# Swapping side chains in a nanobody against a radical SAM protein

The nanobody covers a mostly helical surface of a radical SAM core domain-containing protein, where acidic side chains lie beside a nonpolar patch. All structures and binding outcomes described here come from computation, and none has been measured.

Target sequence: MSSIIYGPVPSWRLGRSLGVDLLTGDGKTCSFDCIYCQLGRTARRLAVRAEFVPLSALARELEGARNVPADYVTFSGMGEPTLASNLGDALRLAREVLGLPTAVLTNSSLMAREDVRRELAYADVVVAKLDAPDEQLFRRINQALPSFSLTEIVESIELFRTAYTGKLALQIMFVEANRDAARSMAAIAGKLSPDEVQINTPLRPCPVRPLTTDEIAAIREEFRMLPNVVTVYDAVRPEVVAIDVLETRRRRPET

Starting nanobody: QVQLVESGGGLVQAGGSLRLSCVVSGSISSSNIMGWYRQAPGKQRELVAAITSSGLTLYVDSVKGRFTISKDNAKKTVYLQMNSLKPEDTADYFCNLKSFSYPRYEVWGQGTQVTVSS

Modelled complex:
Amino acid sequence: MSSIIYGPVPSWRLGRSLGVDLLTGDGKTCSFDCIYCQLGRTARRLAVRAEFVPLSALARELEGARNVPADYVTFSGMGEPTLASNLGDALRLAREVLGLPTAVLTNSSLMAREDVRRELAYADVVVAKLDAPDEQLFRRINQALPSFSLTEIVESIELFRTAYTGKLALQIMFVEANRDAARSMAAIAGKLSPDEVQINTPLRPCPVRPLTTDEIAAIREEFRMLPNVVTVYDAVRPEVVAIDVLETRRRRPET
Amino acid sequence: QVQLVESGGGLVQAGGSLRLSCVVSGSISSSNIMGWYRQAPGKQRELVAAITSSGLTLYVDSVKGRFTISKDNAKKTVYLQMNSLKPEDTADYFCNLKSFSYPRYEVWGQGTQVTVSS
Repeated sequence: MSSIIYGPVPSWRLGRSLGVDLLTGDGKTCSFDCIYCQLGRTARRLAVRAEFVPLSALARELEGARNVPADYVTFSGMGEPTLASNLGDALRLAREVLGLPTAVLTNSSLMAREDVRRELAYADVVVAKLDAPDEQLFRRINQALPSFSLTEIVESIELFRTAYTGKLALQIMFVEANRDAARSMAAIAGKLSPDEVQINTPLRPCPVRPLTTDEIAAIREEFRMLPNVVTVYDAVRPEVVAIDVLETRRRRPET
Repeated sequence: QVQLVESGGGLVQAGGSLRLSCVVSGSISSSNIMGWYRQAPGKQRELVAAITSSGLTLYVDSVKGRFTISKDNAKKTVYLQMNSLKPEDTADYFCNLKSFSYPRYEVWGQGTQVTVSS
């Protein structure tokens, strides 16, 4: 019996983050199979949206969480949240029931869809991930289905930026495979004009090593022309008490 | 050197249709977004619709289902087909181009007036 809600977890950018997993089930449901993912290999590789959990089940769990101390309700969990066809309704429901700002962490893969961009616009914060400056690295790092185009994803984020009035953050996961692409990624970030660039490396256990503080500092230097750049090593993390430790560790494996 | 020239505005009764055109002159980058914005008297300029180089489109909720943005690359023209017009659509309509190449830049047209009478 998997819960829909997990955490709160400490977030290096969102404070006390209460998680919502619209993709509950056995294993990861995602459009990518990223080499760095802490959830392991993708069990269900999807490019088409579906309903995985009913909104009524989410409503019941949200009611039970009304008094949980949290700063944000964050849509993430066991895969890519934009695969959930009821994401927009879930975002609005979470805000209504909990009275908290909402965030979505997305790998950006479905942002070419108008319905996805419209639903993402309900969130107070969208964290759009982009890990590669070209198709070769995109295929290597994100292991995307052939139907996904990096060029189209980048254009979809630009288009989203044009209309979105909330906070758009661009998160880039740096690992050994793409560390030398920092200058190229900074150029793309400049074109996208996000409100914040988030330089990340996987500090929790995963198949690839995290980059060191010095390696991330060198990468950050390539972004010096941008006004708002933060790194995973710079952030303060709040204390949290998870509502269900086991369900939380399913989504956020720890050492 | 990039210039945008709008045409197609005018007076129309509620429920009617208009088609705006925006002709691009000069050399433009292959990576860009073109869009239509509008500004009613006393209000801020707002996005109406946009289209990318690859053909991805965006519409604000107030015009979805009624307006269609399209482009003709051979004629270097972007269109806004406006159907089921309402009095609240009355505004100056501006063509816009945002370039993603080099340093980012933005170009505006001079605008074309649309008036929707009841």

Numbering runs sequentially along each chain, without an antibody scheme. In the nanobody's CDR2 loop, T52 and S54 hydrogen-bond to target E155, while L58 rests on target L159 and A163. I33 in CDR1 and F100 in CDR3 both meet target E158, and framework K64 forms a salt bridge with target E114. Each candidate is built from and compared with the parent sequence, the best design so far.

1. T52I with F100A is predicted to be strongly deleterious. No reliable binding pose emerges. Isoleucine lacks the hydroxyl that T52 offers target E155, and alanine removes the ring lying against target E158 and K191. Either loss could be responsible.

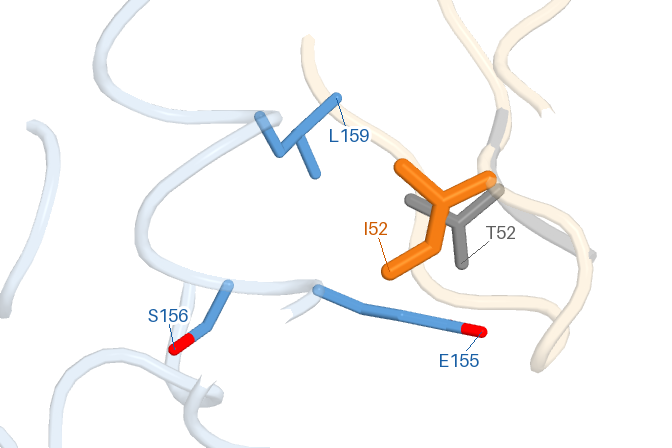
T52I overlaid on the parent's pose near target E155, S156 and L159, with the old side chain gray, the new one orange and target residues blue. Only one of the repeated predictions is pictured each time, with dashes for its possible hydrogen bonds; the text follows the consensus of the predictions, so the two can differ.

2. The CDR2 swap L56P is predicted to be beneficial. Leucine touches target A112, E152, E155 and S156, whereas proline keeps only the first two. However, binder S31 and S53 gain hydrogen bonds to target E155, and binder S54 settles against target E152. Proline's restricted backbone may help arrange the nearby serines. This candidate becomes the parent sequence.

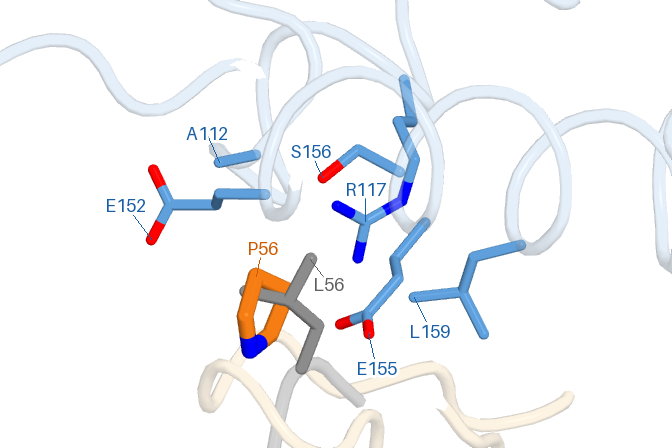
L56P among target A112, E152, E155 and S156.

3. Together, L58G and F100K are predicted to be strongly deleterious, leaving the nanobody's placement uncertain. Glycine has no side chain to cover target L159 and A163, while lysine puts a positive charge where phenylalanine meets target K191. Their effects cannot be separated.

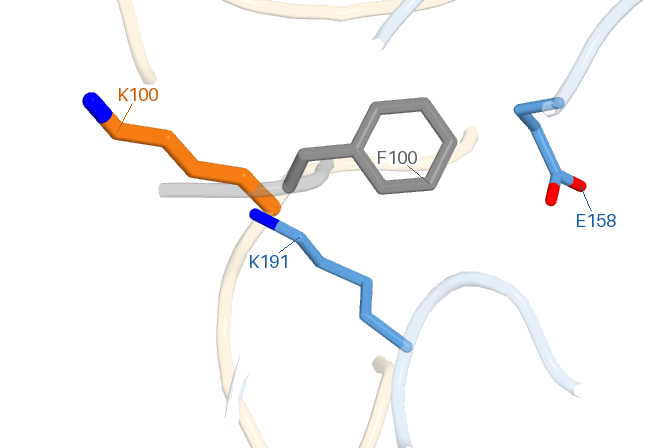
F100K overlaid on the parent's pose beside target E158 and K191.

4. S31K in CDR1 with S101D in CDR3 is predicted to be neutral. Position 31 trades its hydrogen bond to target E155 for contact with target T151, and position 101 only grazes target K191 either way. That hydrogen bond may therefore be replaceable. Neither swap is kept.

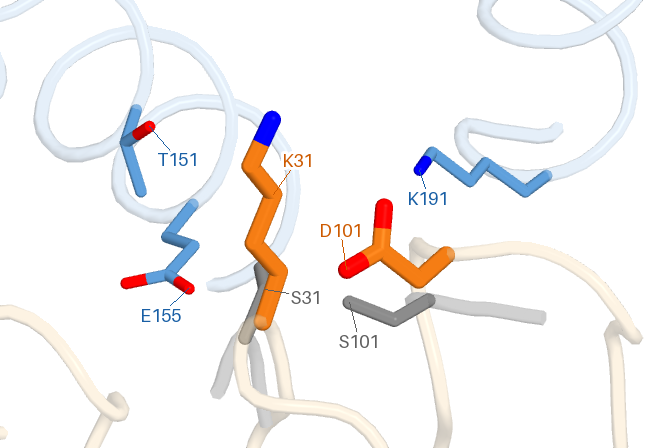
S31K and S101D with target T151, E155 and K191.

5. On its own, F100R is predicted to be strongly deleterious. Arginine still lies against target E158, adds a salt bridge to it and preserves the backbone hydrogen bond to target K191, though packing against that lysine disappears. The contacts do not readily explain so large a penalty. Perhaps partly burying a charge here costs more than the salt bridge repays.

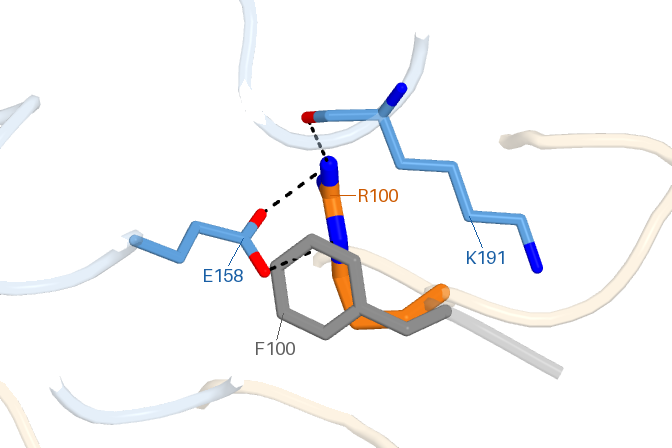
F100R beside target E158 and K191.

6. The candidate carrying S31N and T57W is predicted to be strongly deleterious. It has no dependable pose. In the parent sequence, S31 bonds to target E155 and T57 makes a backbone hydrogen bond with target R117. Bulky tryptophan might displace the CDR2 backbone, although asparagine could also contribute.

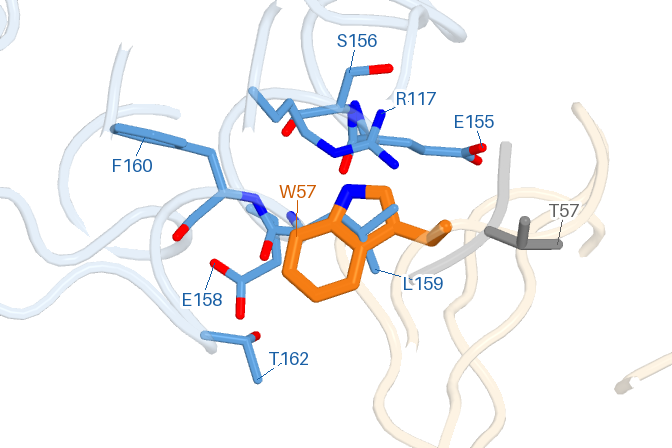
T57W overlaid on the parent's pose near target R117, L159 and F160.

7. Pairing S53R with S54K is predicted to be strongly deleterious, and no convincing complex forms. Both CDR2 serines hydrogen-bond to target E155, and S54 also touches target E152. Positive charges look complementary to these glutamates, but long side chains probably cannot reproduce the close fit of small hydroxyls.

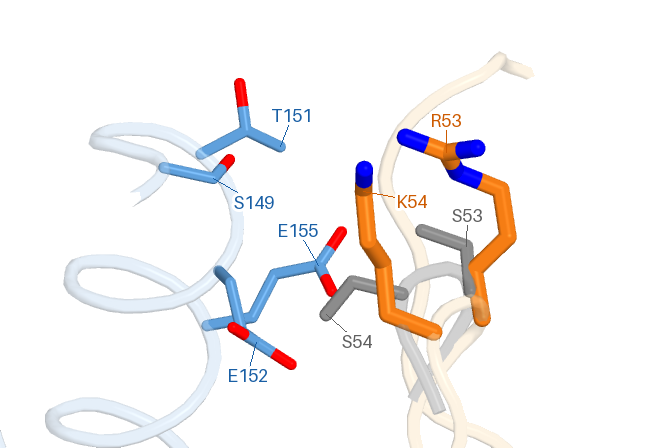
S53R and S54K near target T151, E152 and E155.

8. A50L with F100L is predicted to be beneficial. In CDR2, A50 scarcely reaches target L159, whereas leucine rests on both L159 and T162, plausibly filling spare room. Binder L100 stays nonpolar, retains contact with target E158 and the backbone bond to K191, and packs against E155 in place of K191. Either swap could supply the gain, and both enter the parent sequence.

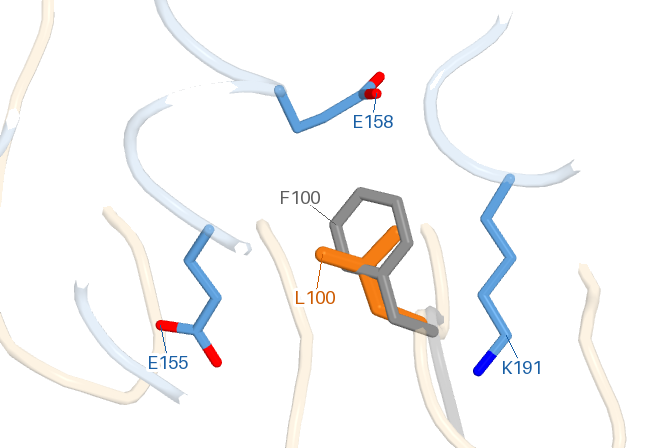
F100L with target E155, E158 and K191.

9. The CDR1 swap I33V is predicted to be beneficial. Valine, one carbon smaller, keeps contact with target E158 but gives up L159. Elsewhere, binder L47 gains contact with target T162, and binder K98 meets target E158 and bonds to the backbone of K191. The trim may let these neighbours settle closer. V33 is carried forward.

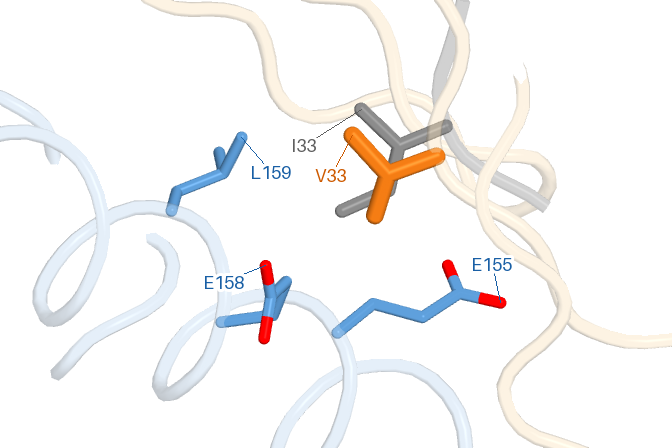
I33V beside target E155, E158 and L159.

10. Combining S31F and S53R is predicted to be strongly deleterious. The pose is unresolved. Both serines hydrogen-bond to target E155 in the parent sequence, so the swaps remove two hydroxyl partners and probably crowd that glutamate.

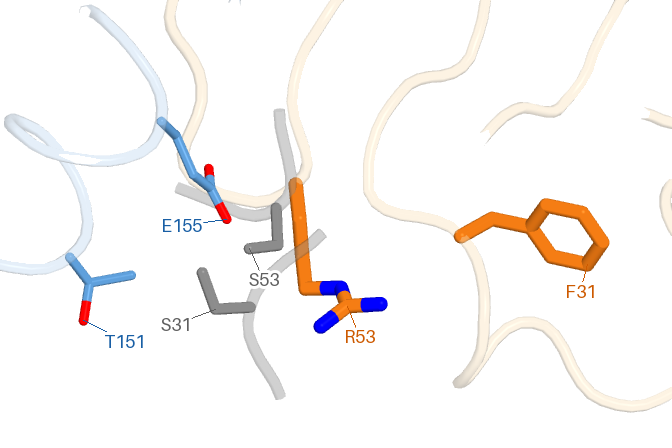
S31F and S53R near target T151 and E155.

11. S31V plus L58G is predicted to be strongly deleterious, with no trustworthy pose. Valine cannot replace serine's side-chain bond to target E155, and glycine removes the cover over target L159 and A163. L58G also appears in candidate 3, which casts suspicion on it without isolating it.

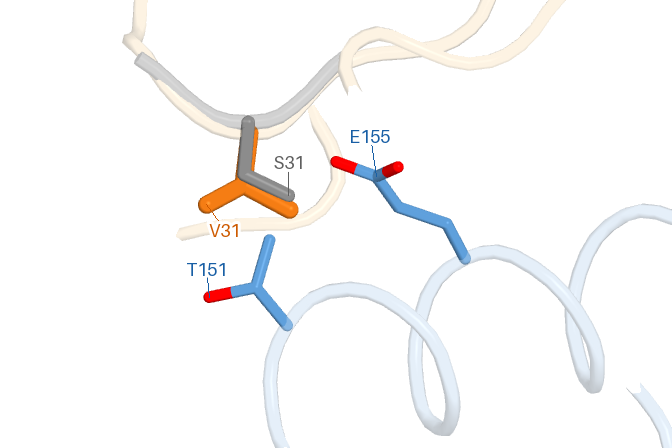
S31V overlaid on the parent's pose near target T151 and E155.

12. The swaps T57R and Y105D are predicted to be strongly deleterious. The nanobody cannot be placed reliably. T57 and CDR3 residue Y105 make backbone hydrogen bonds with target R117 and K191, respectively. New charges could disturb the loop shapes supporting those bonds, and arginine might also repel target R117.

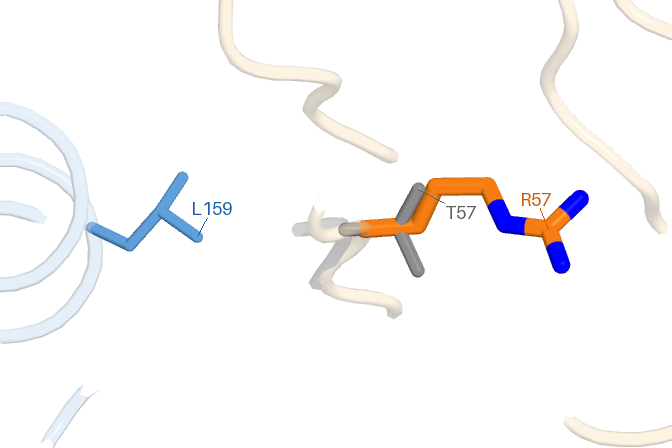
T57R overlaid on the parent's pose near target L159.

13. With S54R and L58W, the candidate is predicted to be strongly deleterious. R54 keeps the backbone bond to target E155 and adds contact with T151, but loses serine's other hydrogen bond to E155. Tryptophan covers target L159 and A163 as leucine does, while binder P56 loses target A112 and E152. The added bulk may lift part of CDR2 away.

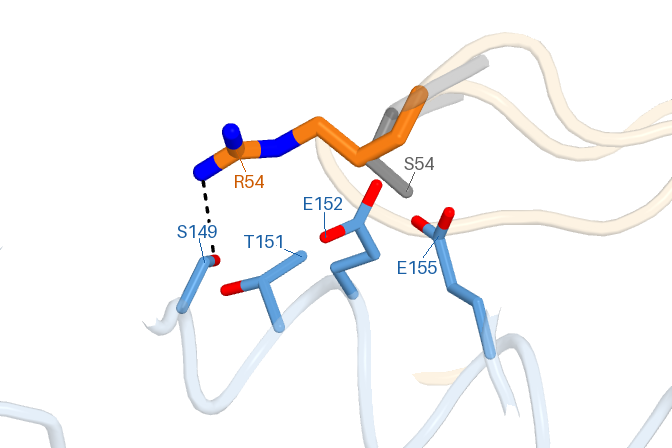
S54R near target T151, E152 and E155.

14. S31N with V33R is predicted to be strongly deleterious and yields no credible pose. Asparagine alters a hydrogen-bond partner of target E155. Arginine could in principle pair with target E158, but may be too long for the space valine occupies against it.

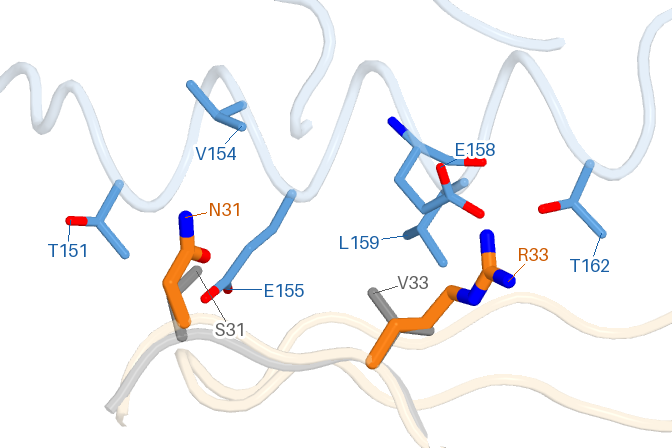
S31N and V33R overlaid on the parent's pose near target E155, E158 and L159.

15. P56L together with R104F is predicted to be beneficial. The restored leucine keeps target A112 and E152 and adds S156 and L159. In CDR3, phenylalanine retains arginine's contacts with target A187 and K191 and adds nonpolar I188. Binder L100 also reaches target V154, while binder N32 loses a backbone bond to target E155. Broader hydrophobic packing may explain the gain, but this pair does not show that leucine now beats proline. Both swaps join the parent sequence.

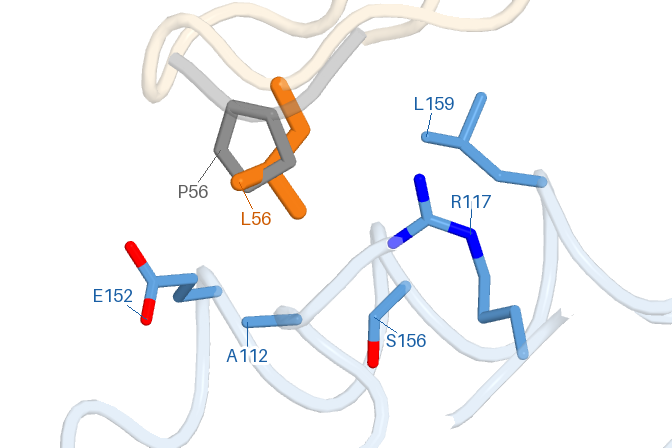
P56L among target A112, E152, S156 and L159.

16. V33P with T57V is predicted to be strongly deleterious. The pose shifts: position 33 touches target E155 instead of E158, and position 57 loses its backbone bond to target R117, keeping no consistent contact. Either swap could alter its loop's shape.

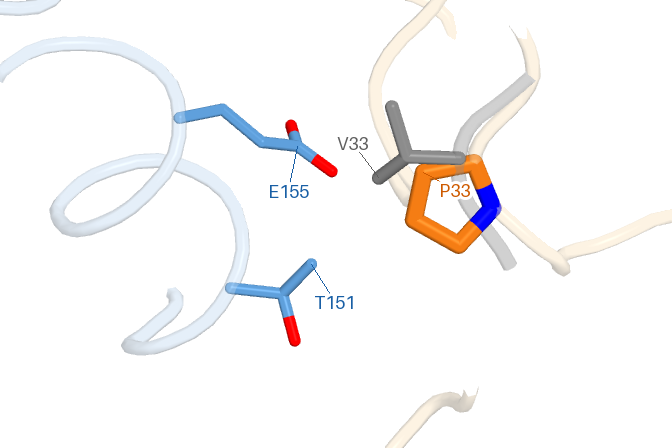
V33P near target T151 and E155, with the parent overlaid on the new pose.

The best design is candidate 15, predicted to be far better than the start. It carries I33V, A50L, F100L and R104F, with position 56 back at leucine.

Final nanobody: QVQLVESGGGLVQAGGSLRLSCVVSGSISSSNVMGWYRQAPGKQRELVALITSSGLTLYVDSVKGRFTISKDNAKKTVYLQMNSLKPEDTADYFCNLKSLSYPFYEVWGQGTQVTVSS

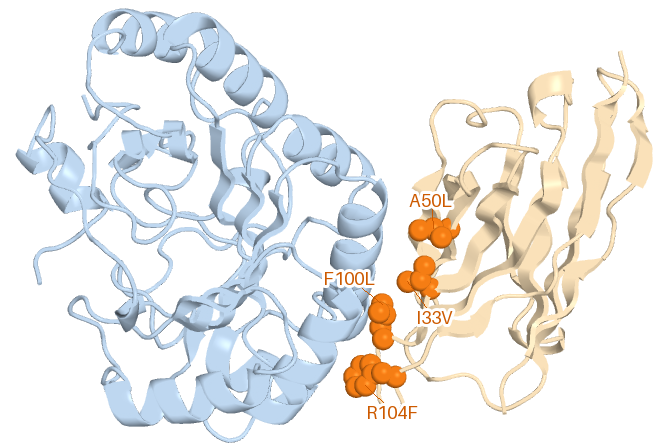
The final complex, with the target pale blue, the nanobody pale orange and side chains differing from the start as orange spheres.

Against this target, the predictions favor small hydroxyl side chains around target E155, supplied by binder T52, S53 and S54, with S31 apparently more negotiable. They favor leucines at binder positions 50, 56 and 58 around target L159, although proline also serves at 56. A compact valine at 33 and a nonpolar leucine at 100 meet target E158, and phenylalanine at 104 covers target A187 and I188. The final model also holds the backbone bond from binder T57 to target R117, and salt bridges from binder K64 and K98 to target E114 and E158, respectively.

The predictions disfavor arginine at binder position 100. Paired swaps also caution against enlarging the CDR2 serines, stripping away L58, replacing T57, or putting arginine or proline at 33. Despite this surface's glutamates, close fit appears to matter more than added positive charge.